The nanobody covered a patch of strands and neighbouring loops on a phage tail protein from Arthrobacter, a surface where exposed hydrophobic side chains lay among polar and charged ones. Structures and outcomes alike were computed, so any statement about binding describes a predicted interface that no experiment has tested.

Target sequence: MTASNDGCTGEGHYTLATSAVGPVPALPASTLGAGYTPKIGLVGTKVNAKVPTVSLMVWANEPKPSTDETFKDLALGDELTFRGYTLKITSICPGNTQFDLLTQAEPTD

Starting nanobody: DVQLQASGGGSVQAGGSLRLSCVASQNLSSFYIMGWYRQVPGSQRERVALIYGGSTDYAGSVEGRFTISRDNAKNSIYLQMNNLKPEDSAVYYCRADRGDFYWGQGTQVTVSS

Modelled complex:
Amino acid sequence: MTASNDGCTGEGHYTLATSAVGPVPALPASTLGAGYTPKIGLVGTKVNAKVPTVSLMVWANEPKPSTDETFKDLALGDELTFRGYTLKITSICPGNTQFDLLTQAEPTD
Amino acid sequence: DVQLQASGGGSVQAGGSLRLSCVASQNLSSFYIMGWYRQVPGSQRERVALIYGGSTDYAGSVEGRFTISRDNAKNSIYLQMNNLKPEDSAVYYCRADRGDFYWGQGTQVTVSS
Repeated sequence: MTASNDGCTGEGHYTLATSAVGPVPALPASTLGAGYTPKIGLVGTKVNAKVPTVSLMVWANEPKPSTDETFKDLALGDELTFRGYTLKITSICPGNTQFDLLTQAEPTD
Repeated sequence: DVQLQASGGGSVQAGGSLRLSCVASQNLSSFYIMGWYRQVPGSQRERVALIYGGSTDYAGSVEGRFTISRDNAKNSIYLQMNNLKPEDSAVYYCRADRGDFYWGQGTQVTVSS
């Protein structure tokens, strides 16, 4: 049973919760090294709004200088790109979000 | 609206210590991510330390020397800065995130050789 405004679909390969240091399973590692692999933190979800949203902070320690970005109020189906990783939001629940990895633009060959 | 007030900056010699404090106008226990950033003139603010969900993360340049902590009873977060280096000289800002993000006013840290 799915309400039209229910953002908590439970769909998505990756799950990120407020108590976690990162998504489960972990994002695929950058071929450039561990410091190049983006880290993601859950800033919050707004599940009681008319349009459910999630906000995420992403960062990487390499290359120097280190960078971060906050993606505010992403809705279901919204995409973000950070350092070649493109993620699509697939679920917005109280205290967690799920997403899929659409692309990882770094060369592997 | 959330107001954050940072304090505790000052001048110290290299190798010294300082403790920064950030007091919020609202209960900080409801925020998911809190942290400290710093900025030197002509540069963007850079992340120094984060605390969220019982986990911490530090910029590589400060790991092992700086410690972020939270005291919900005092509605405050702290940055203990040990073994300070001239490269740590900057204006330090606290930040708190919950759906939106909020910045404190800066506090100057100056480390002399």

Residues are numbered sequentially along each chain, not by an antibody scheme. At the start, the binder's CDR1 and CDR2 lay over target Val21, Val43, Met57 and Trp59, its framework reached target Asn61 and Asp68, and its CDR3 met target Val43, Thr70 and Lys72. Each variant was built on the reference, the best design up to that point, and compared with it.

The first variant combined Y32F, G53R and D97E, and predicted affinity decreased. Binder Tyr32 had rested against target Thr18, Val43 and Gly44, Gly53 had grazed target Ser19, and Asp97 had leaned on target Val43. The variant could not be placed reliably on the target, so the contacts did not reveal which substitution was responsible.

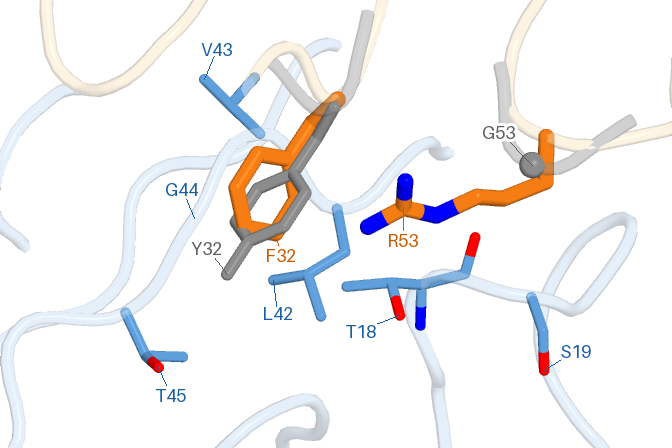
Y32F and G53R near target Thr18, Ser19 and Val43, with old side chains in gray, new ones in orange and target residues in blue. Here and below, any dashes link polar atoms that lie close in one sampled model; the text counts only contacts that most of the models share.

With D57E, R95P and D100Y, predicted affinity fell sharply. Binder Asp57 had formed a salt bridge with target Lys39 and a hydrogen bond with Trp59, Arg95 had hydrogen-bonded to target Thr70, and Asp100 had paired with target Lys72. No dependable binding mode remained. All these polar links were altered at once, and proline may also have strained the base of CDR3.

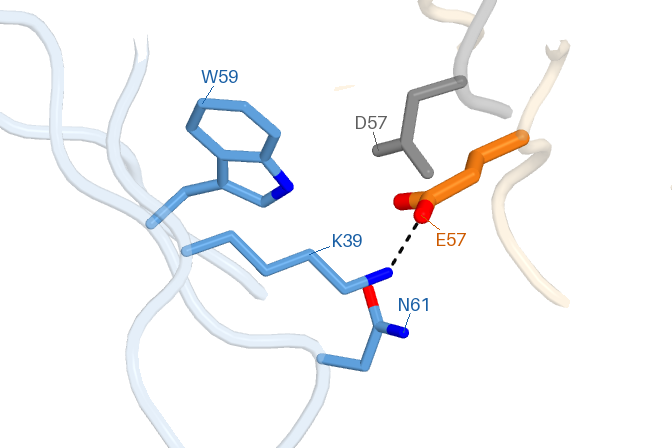
D57E with target Lys39, Trp59 and Asn61.

D100N alone left predicted affinity essentially unchanged. The salt bridge to target Lys72 became a hydrogen bond, and binder Tyr37 settled against target Asp68. A neutral polar group apparently served as well as a charge here, and the reference kept its aspartate.

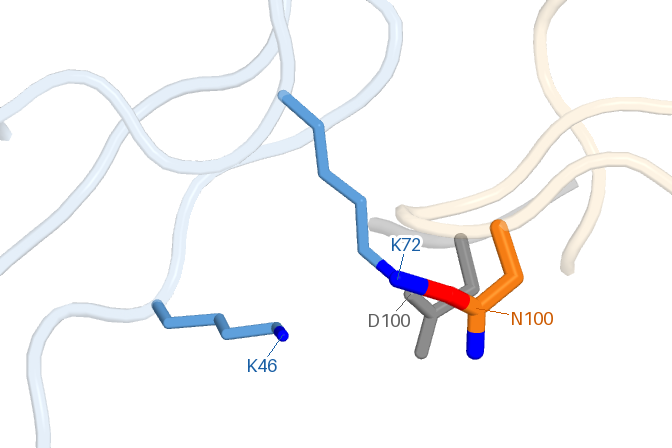
D100N with target Lys46 and Lys72.

I33K caused a large decrease in predicted affinity. Binder Ile33, in CDR1, had sat against target Gly41 and Met57, and the lysine variant had no well-defined position on the target. Burying a charge against that nonpolar surface was probably too costly.

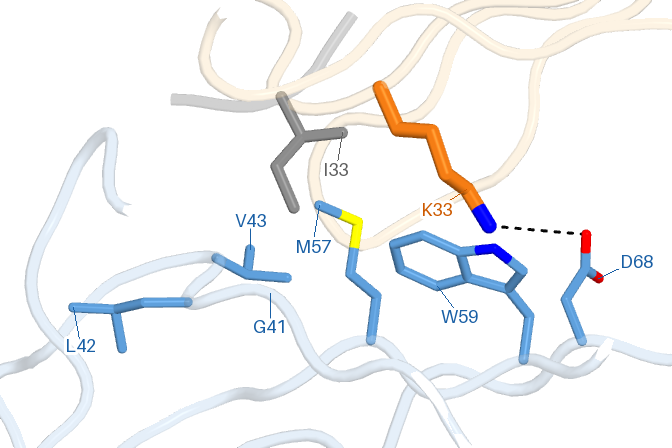
I33K with target Gly41, Val43 and Met57.

Predicted affinity increased with Y52F, in CDR2. The tyrosine had hydrogen-bonded to the backbone of target Val21 while lying against Val21 and Trp59. Phenylalanine gave up the hydrogen bond, kept the nonpolar contacts and added target Ala20. The hydroxyl may have cost more to strip of water than its bond repaid. This variant became the reference.

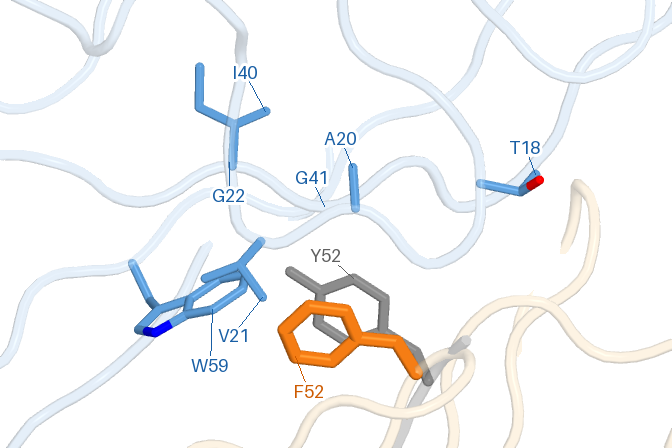
Y52F with target Ala20, Val21 and Trp59.

I33Y lowered predicted affinity steeply. In the new reference, binder Ile33 touched target Gly41, Val43 and Met57, whereas tyrosine retained only Met57. Taken with the lysine result, this suggested a site suited to a compact aliphatic side chain.

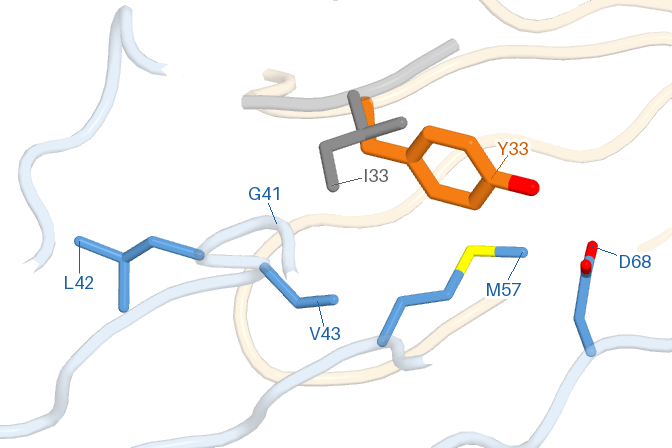
I33Y with target Gly41, Val43 and Met57.

Y32V, R98Y and D100K together decreased predicted affinity. Valine lost the hold that binder Tyr32 had on target Thr18, Leu42, Val43 and Gly44, and Tyr98 lacked even the arginine's faint contact with target Val43. Lys100 replaced a salt bridge with a glancing approach to the like-charged target Lys72. Binder Phe31 gained target Thr18, but Arg95 lost its hydrogen bond to target Thr70. Both the short valine and the reversed charge were plausible causes.

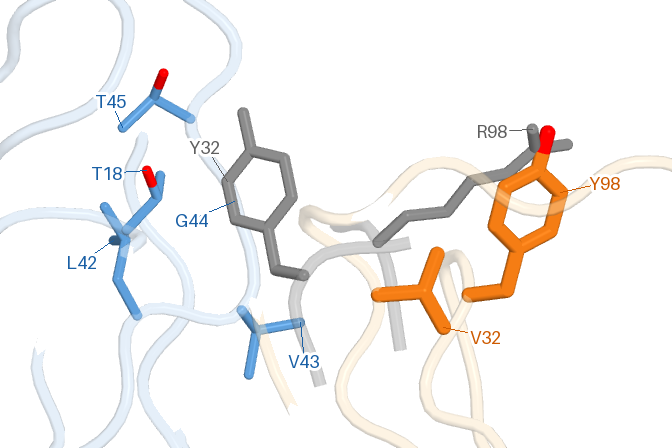
Y32V and R98Y with target Thr18, Leu42, Val43 and Gly44.

A decrease in predicted affinity also followed L50M, in CDR2. Methionine met target Met57 and Trp59 just as leucine had, but binder Tyr32 slipped off target Val43 and Gly44, and binder Asp57 lay less closely against Trp59. The longer side chain may have disturbed how the neighbouring loops were seated.

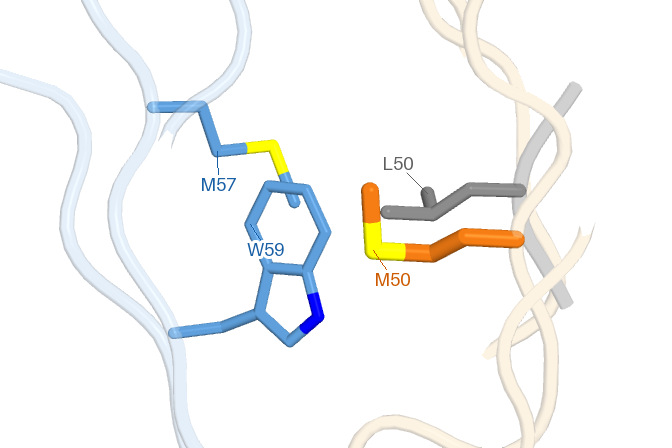
L50M with target Met57 and Trp59.

On its own, D57A decreased predicted affinity greatly. Alanine could supply neither the salt bridge to target Lys39 nor the hydrogen bond to target Trp59, and no convincing complex emerged. The CDR2 carboxylate therefore looked like an anchor. Glutamate had kept the charge in an earlier variant, but its companion substitutions left open whether length mattered too.

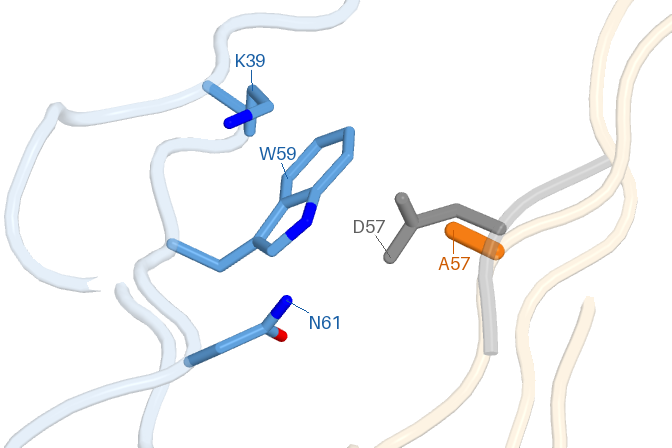
D57A with target Lys39, Trp59 and Asn61.

When Y58F was paired with G99L, predicted affinity went down. Binder residue 58 only brushed target Asn61 in either form. Leu99, in CDR3, kept the backbone hydrogen bond to target Val43 and added contact with Gly44. Meanwhile binder Ile33 lost target Val43 and binder Asp57 lost close contact with target Trp59, so the local gain may have come at the expense of fit elsewhere.

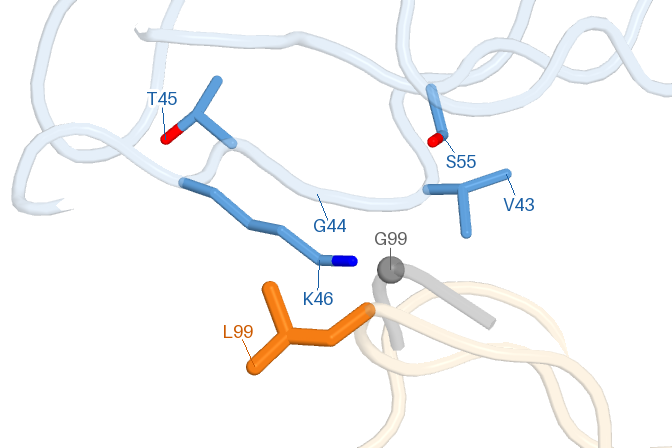
G99L with target Val43, Gly44 and Thr45.

The CDR1 pair L28I and Y32L increased predicted affinity. Binder residue 28 had no persistent contact before or after. Leu32 held target Thr18, Leu42 and Val43 while letting go of Gly44. Binder Arg47 regained a salt bridge with target Asp68 that it had made at the start, and Asp97 hydrogen-bonded to target Thr70. Leucine may have offered the reach that valine lacked with less bulk than a ring, though its effect was not isolated. Both substitutions were carried forward.

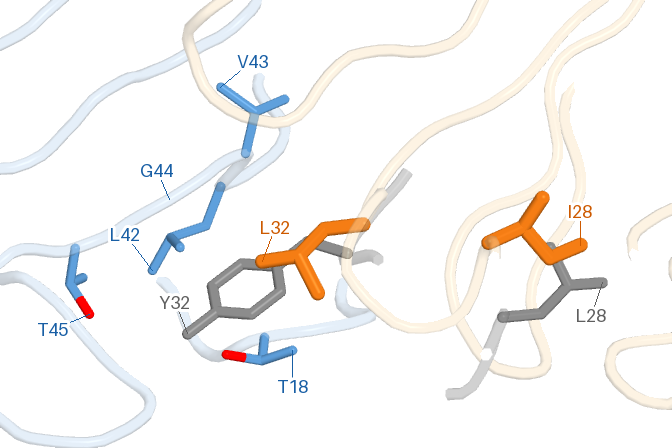
Y32L and L28I with target Thr18, Leu42 and Val43.

Predicted affinity rose again with S30N, M34L and S55T. Binder residues 30 and 34 stayed clear of the target. At position 55, a hydrogen bond to the backbone of target Ser19 gave way to contact with Val21, which threonine's methyl group could suit. Binder Leu32 shifted from target Thr18 and Leu42 to Ser19, and Ile33 left target Gly41. Framework Glu46 met target Lys64, although this came with binder Arg38 close to the same positive charge. No single substitution could be credited, and all three entered the reference.

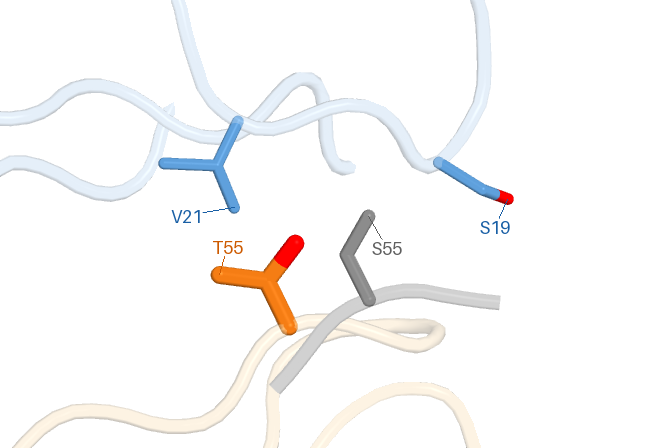
S55T with target Ser19 and Val21.

L50I made no appreciable difference to predicted affinity. Isoleucine kept target Met57 but lost Trp59. Binder Glu46 traded contact with target Lys64 for a hydrogen bond to the backbone of Ser66, and binder Arg47 lost its salt bridge to target Asp68. Unlike methionine, a branched side chain of leucine's size seemed to be tolerated, but leucine stayed.

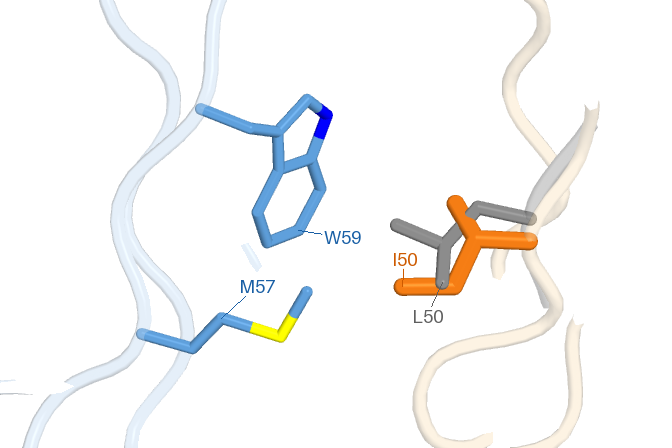
L50I with target Met57 and Trp59.

Combining L50W, G53L and Y58N brought a large drop in predicted affinity. Binder Leu50 had lain against target Met57 and Trp59, Gly53 had skimmed target Ser19, and Tyr58 had made a backbone hydrogen bond with target Asn61. The variant's placement was too uncertain to interpret. Crowding by tryptophan was one possibility that could not be separated from the other changes.

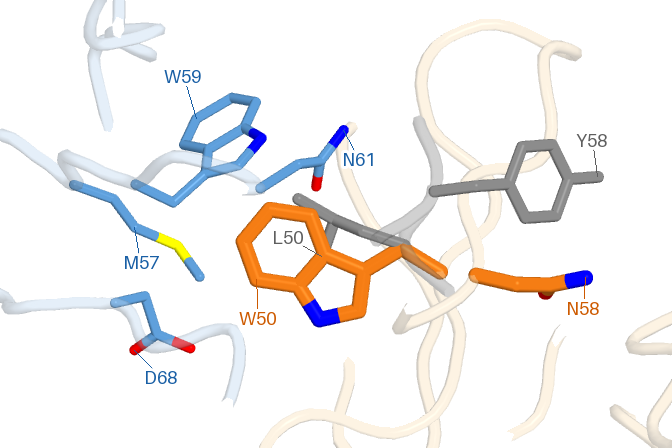
L50W and Y58N with target Met57, Trp59 and Asn61.

F52K with A59T also reduced predicted affinity severely, leaving no trustworthy arrangement of the complex. By now binder Phe52 was nestled among target Ser19, Val21, Gly41, Leu42, Val43, Met57 and Trp59, while binder Ala59 was only marginally in touch with target Asn61 and Ser66. A charge in that largely hydrophobic hollow was the likelier cause.

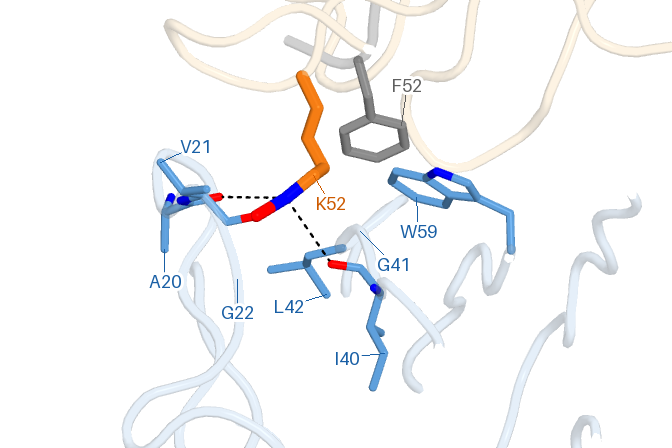
F52K with target Val21, Gly41, Leu42 and Trp59.

D97F, in CDR3, increased predicted affinity. The aspartate no longer had a lasting partner, whereas phenylalanine lay against target Val43. Binder Phe101 gained contact with target Thr70 and Glu46 bonded to the backbone of target Ser66, although binder Arg47 lost its salt bridge to target Asp68. Covering the valine with a nonpolar ring probably suited this site better than placing an acid beside it. This variant became the reference.

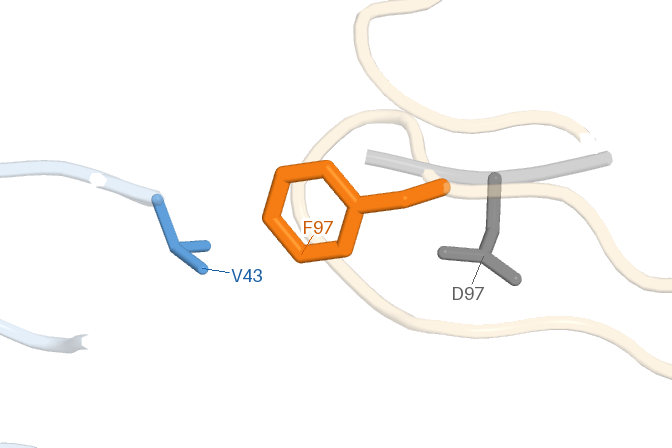
D97F with target Val43.

After F52I and G54S, predicted affinity was far lower. Of the hollow that phenylalanine had filled, isoleucine reached only target Val21 and Trp59, and binder Ser54 added just a light touch on target Ser19. Binder Ile33 gained target Val43 and Asp57 drew closer to target Trp59, but Leu32 lost target Ser19, and Glu46 lost its bond to target Ser66. Binder Arg38 moved away from target Lys64 without rescuing the result. Hydrophobicity alone seemed insufficient at position 52, although the serine may have contributed.

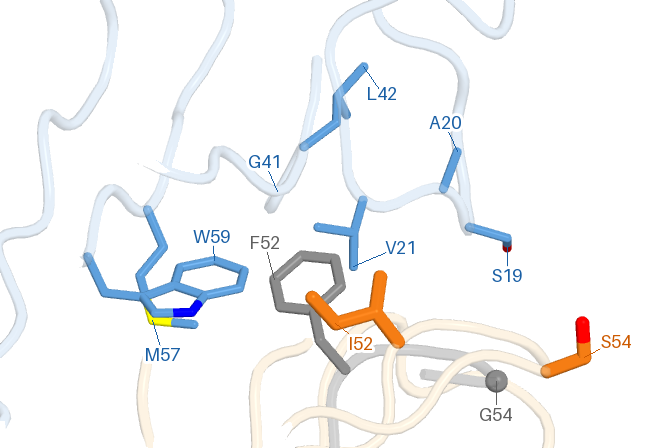
F52I and G54S with target Ser19, Val21, Met57 and Trp59.

F52E together with F101T produced a large decrease in predicted affinity, and the binder could not be positioned with confidence. Glutamate put a charge where the ring had filled the hollow, and threonine replaced the CDR3 ring that had rested on target Thr70. The former fitted the pattern at position 52, but either could have done harm.

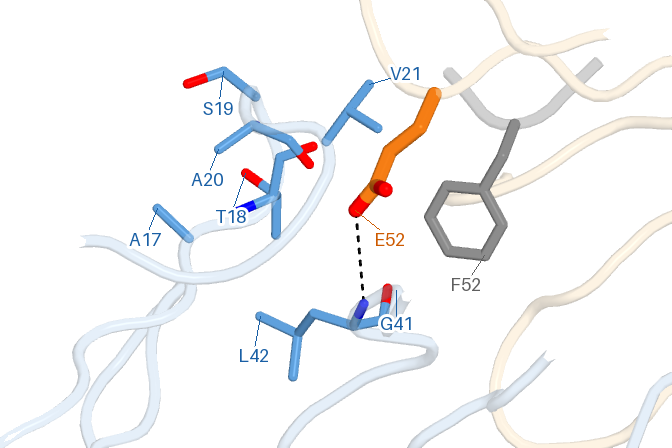
F52E with target Ser19, Val21, Gly41 and Leu42.

The best design overall was the reference established by D97F, carrying L28I, S30N, Y32L, M34L, Y52F, S55T and D97F. Its interface was modelled with confidence, and its predicted affinity was far above that of the start.

Final nanobody: DVQLQASGGGSVQAGGSLRLSCVASQNISNFLILGWYRQVPGSQRERVALIFGGTTDYAGSVEGRFTISRDNAKNSIYLQMNNLKPEDSAVYYCRAFRGDFYWGQGTQVTVSS

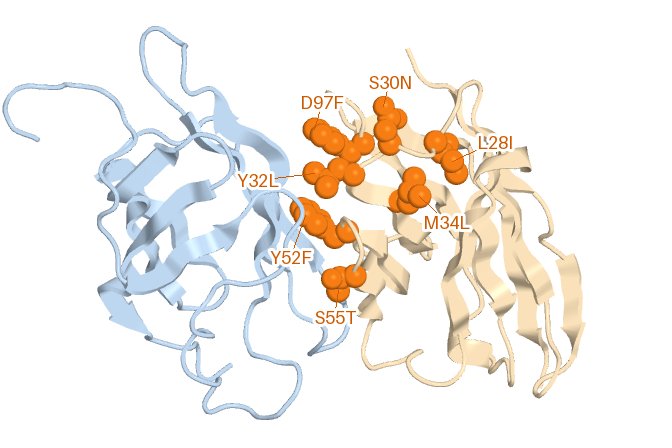
The whole final complex, with the target in pale blue, the binder in pale orange and side chains that differ from the start as orange spheres.

Overall, the predictions favored a hydrophobic centre held by a polar rim. At the centre, they preferred phenylalanine at binder position 52, between target Val21, Val43, Met57 and Trp59, flanked by branched aliphatic side chains at 33 and 50 against target Met57. Phe97 covered target Val43, while Leu32 beside target Ser19 and Val43 and Thr55 against target Val21 were favored as parts of combined changes.

On the rim, binder Asp57 had the clearest support, pairing with target Lys39 and hydrogen-bonding to Trp59 and Asn61. Framework Tyr37, Glu46 and Arg47, never varied, bonded to the target's stretch from Ala60 to Asp68, and binder Arg95 ended in a salt bridge with Asp68. Position 100 accepted a neutral amide. The predictions argued against lysine or tyrosine at 33, methionine at 50 and removal of the acid at 57, and, on the evidence of combined changes, against a charged or smaller side chain at 52.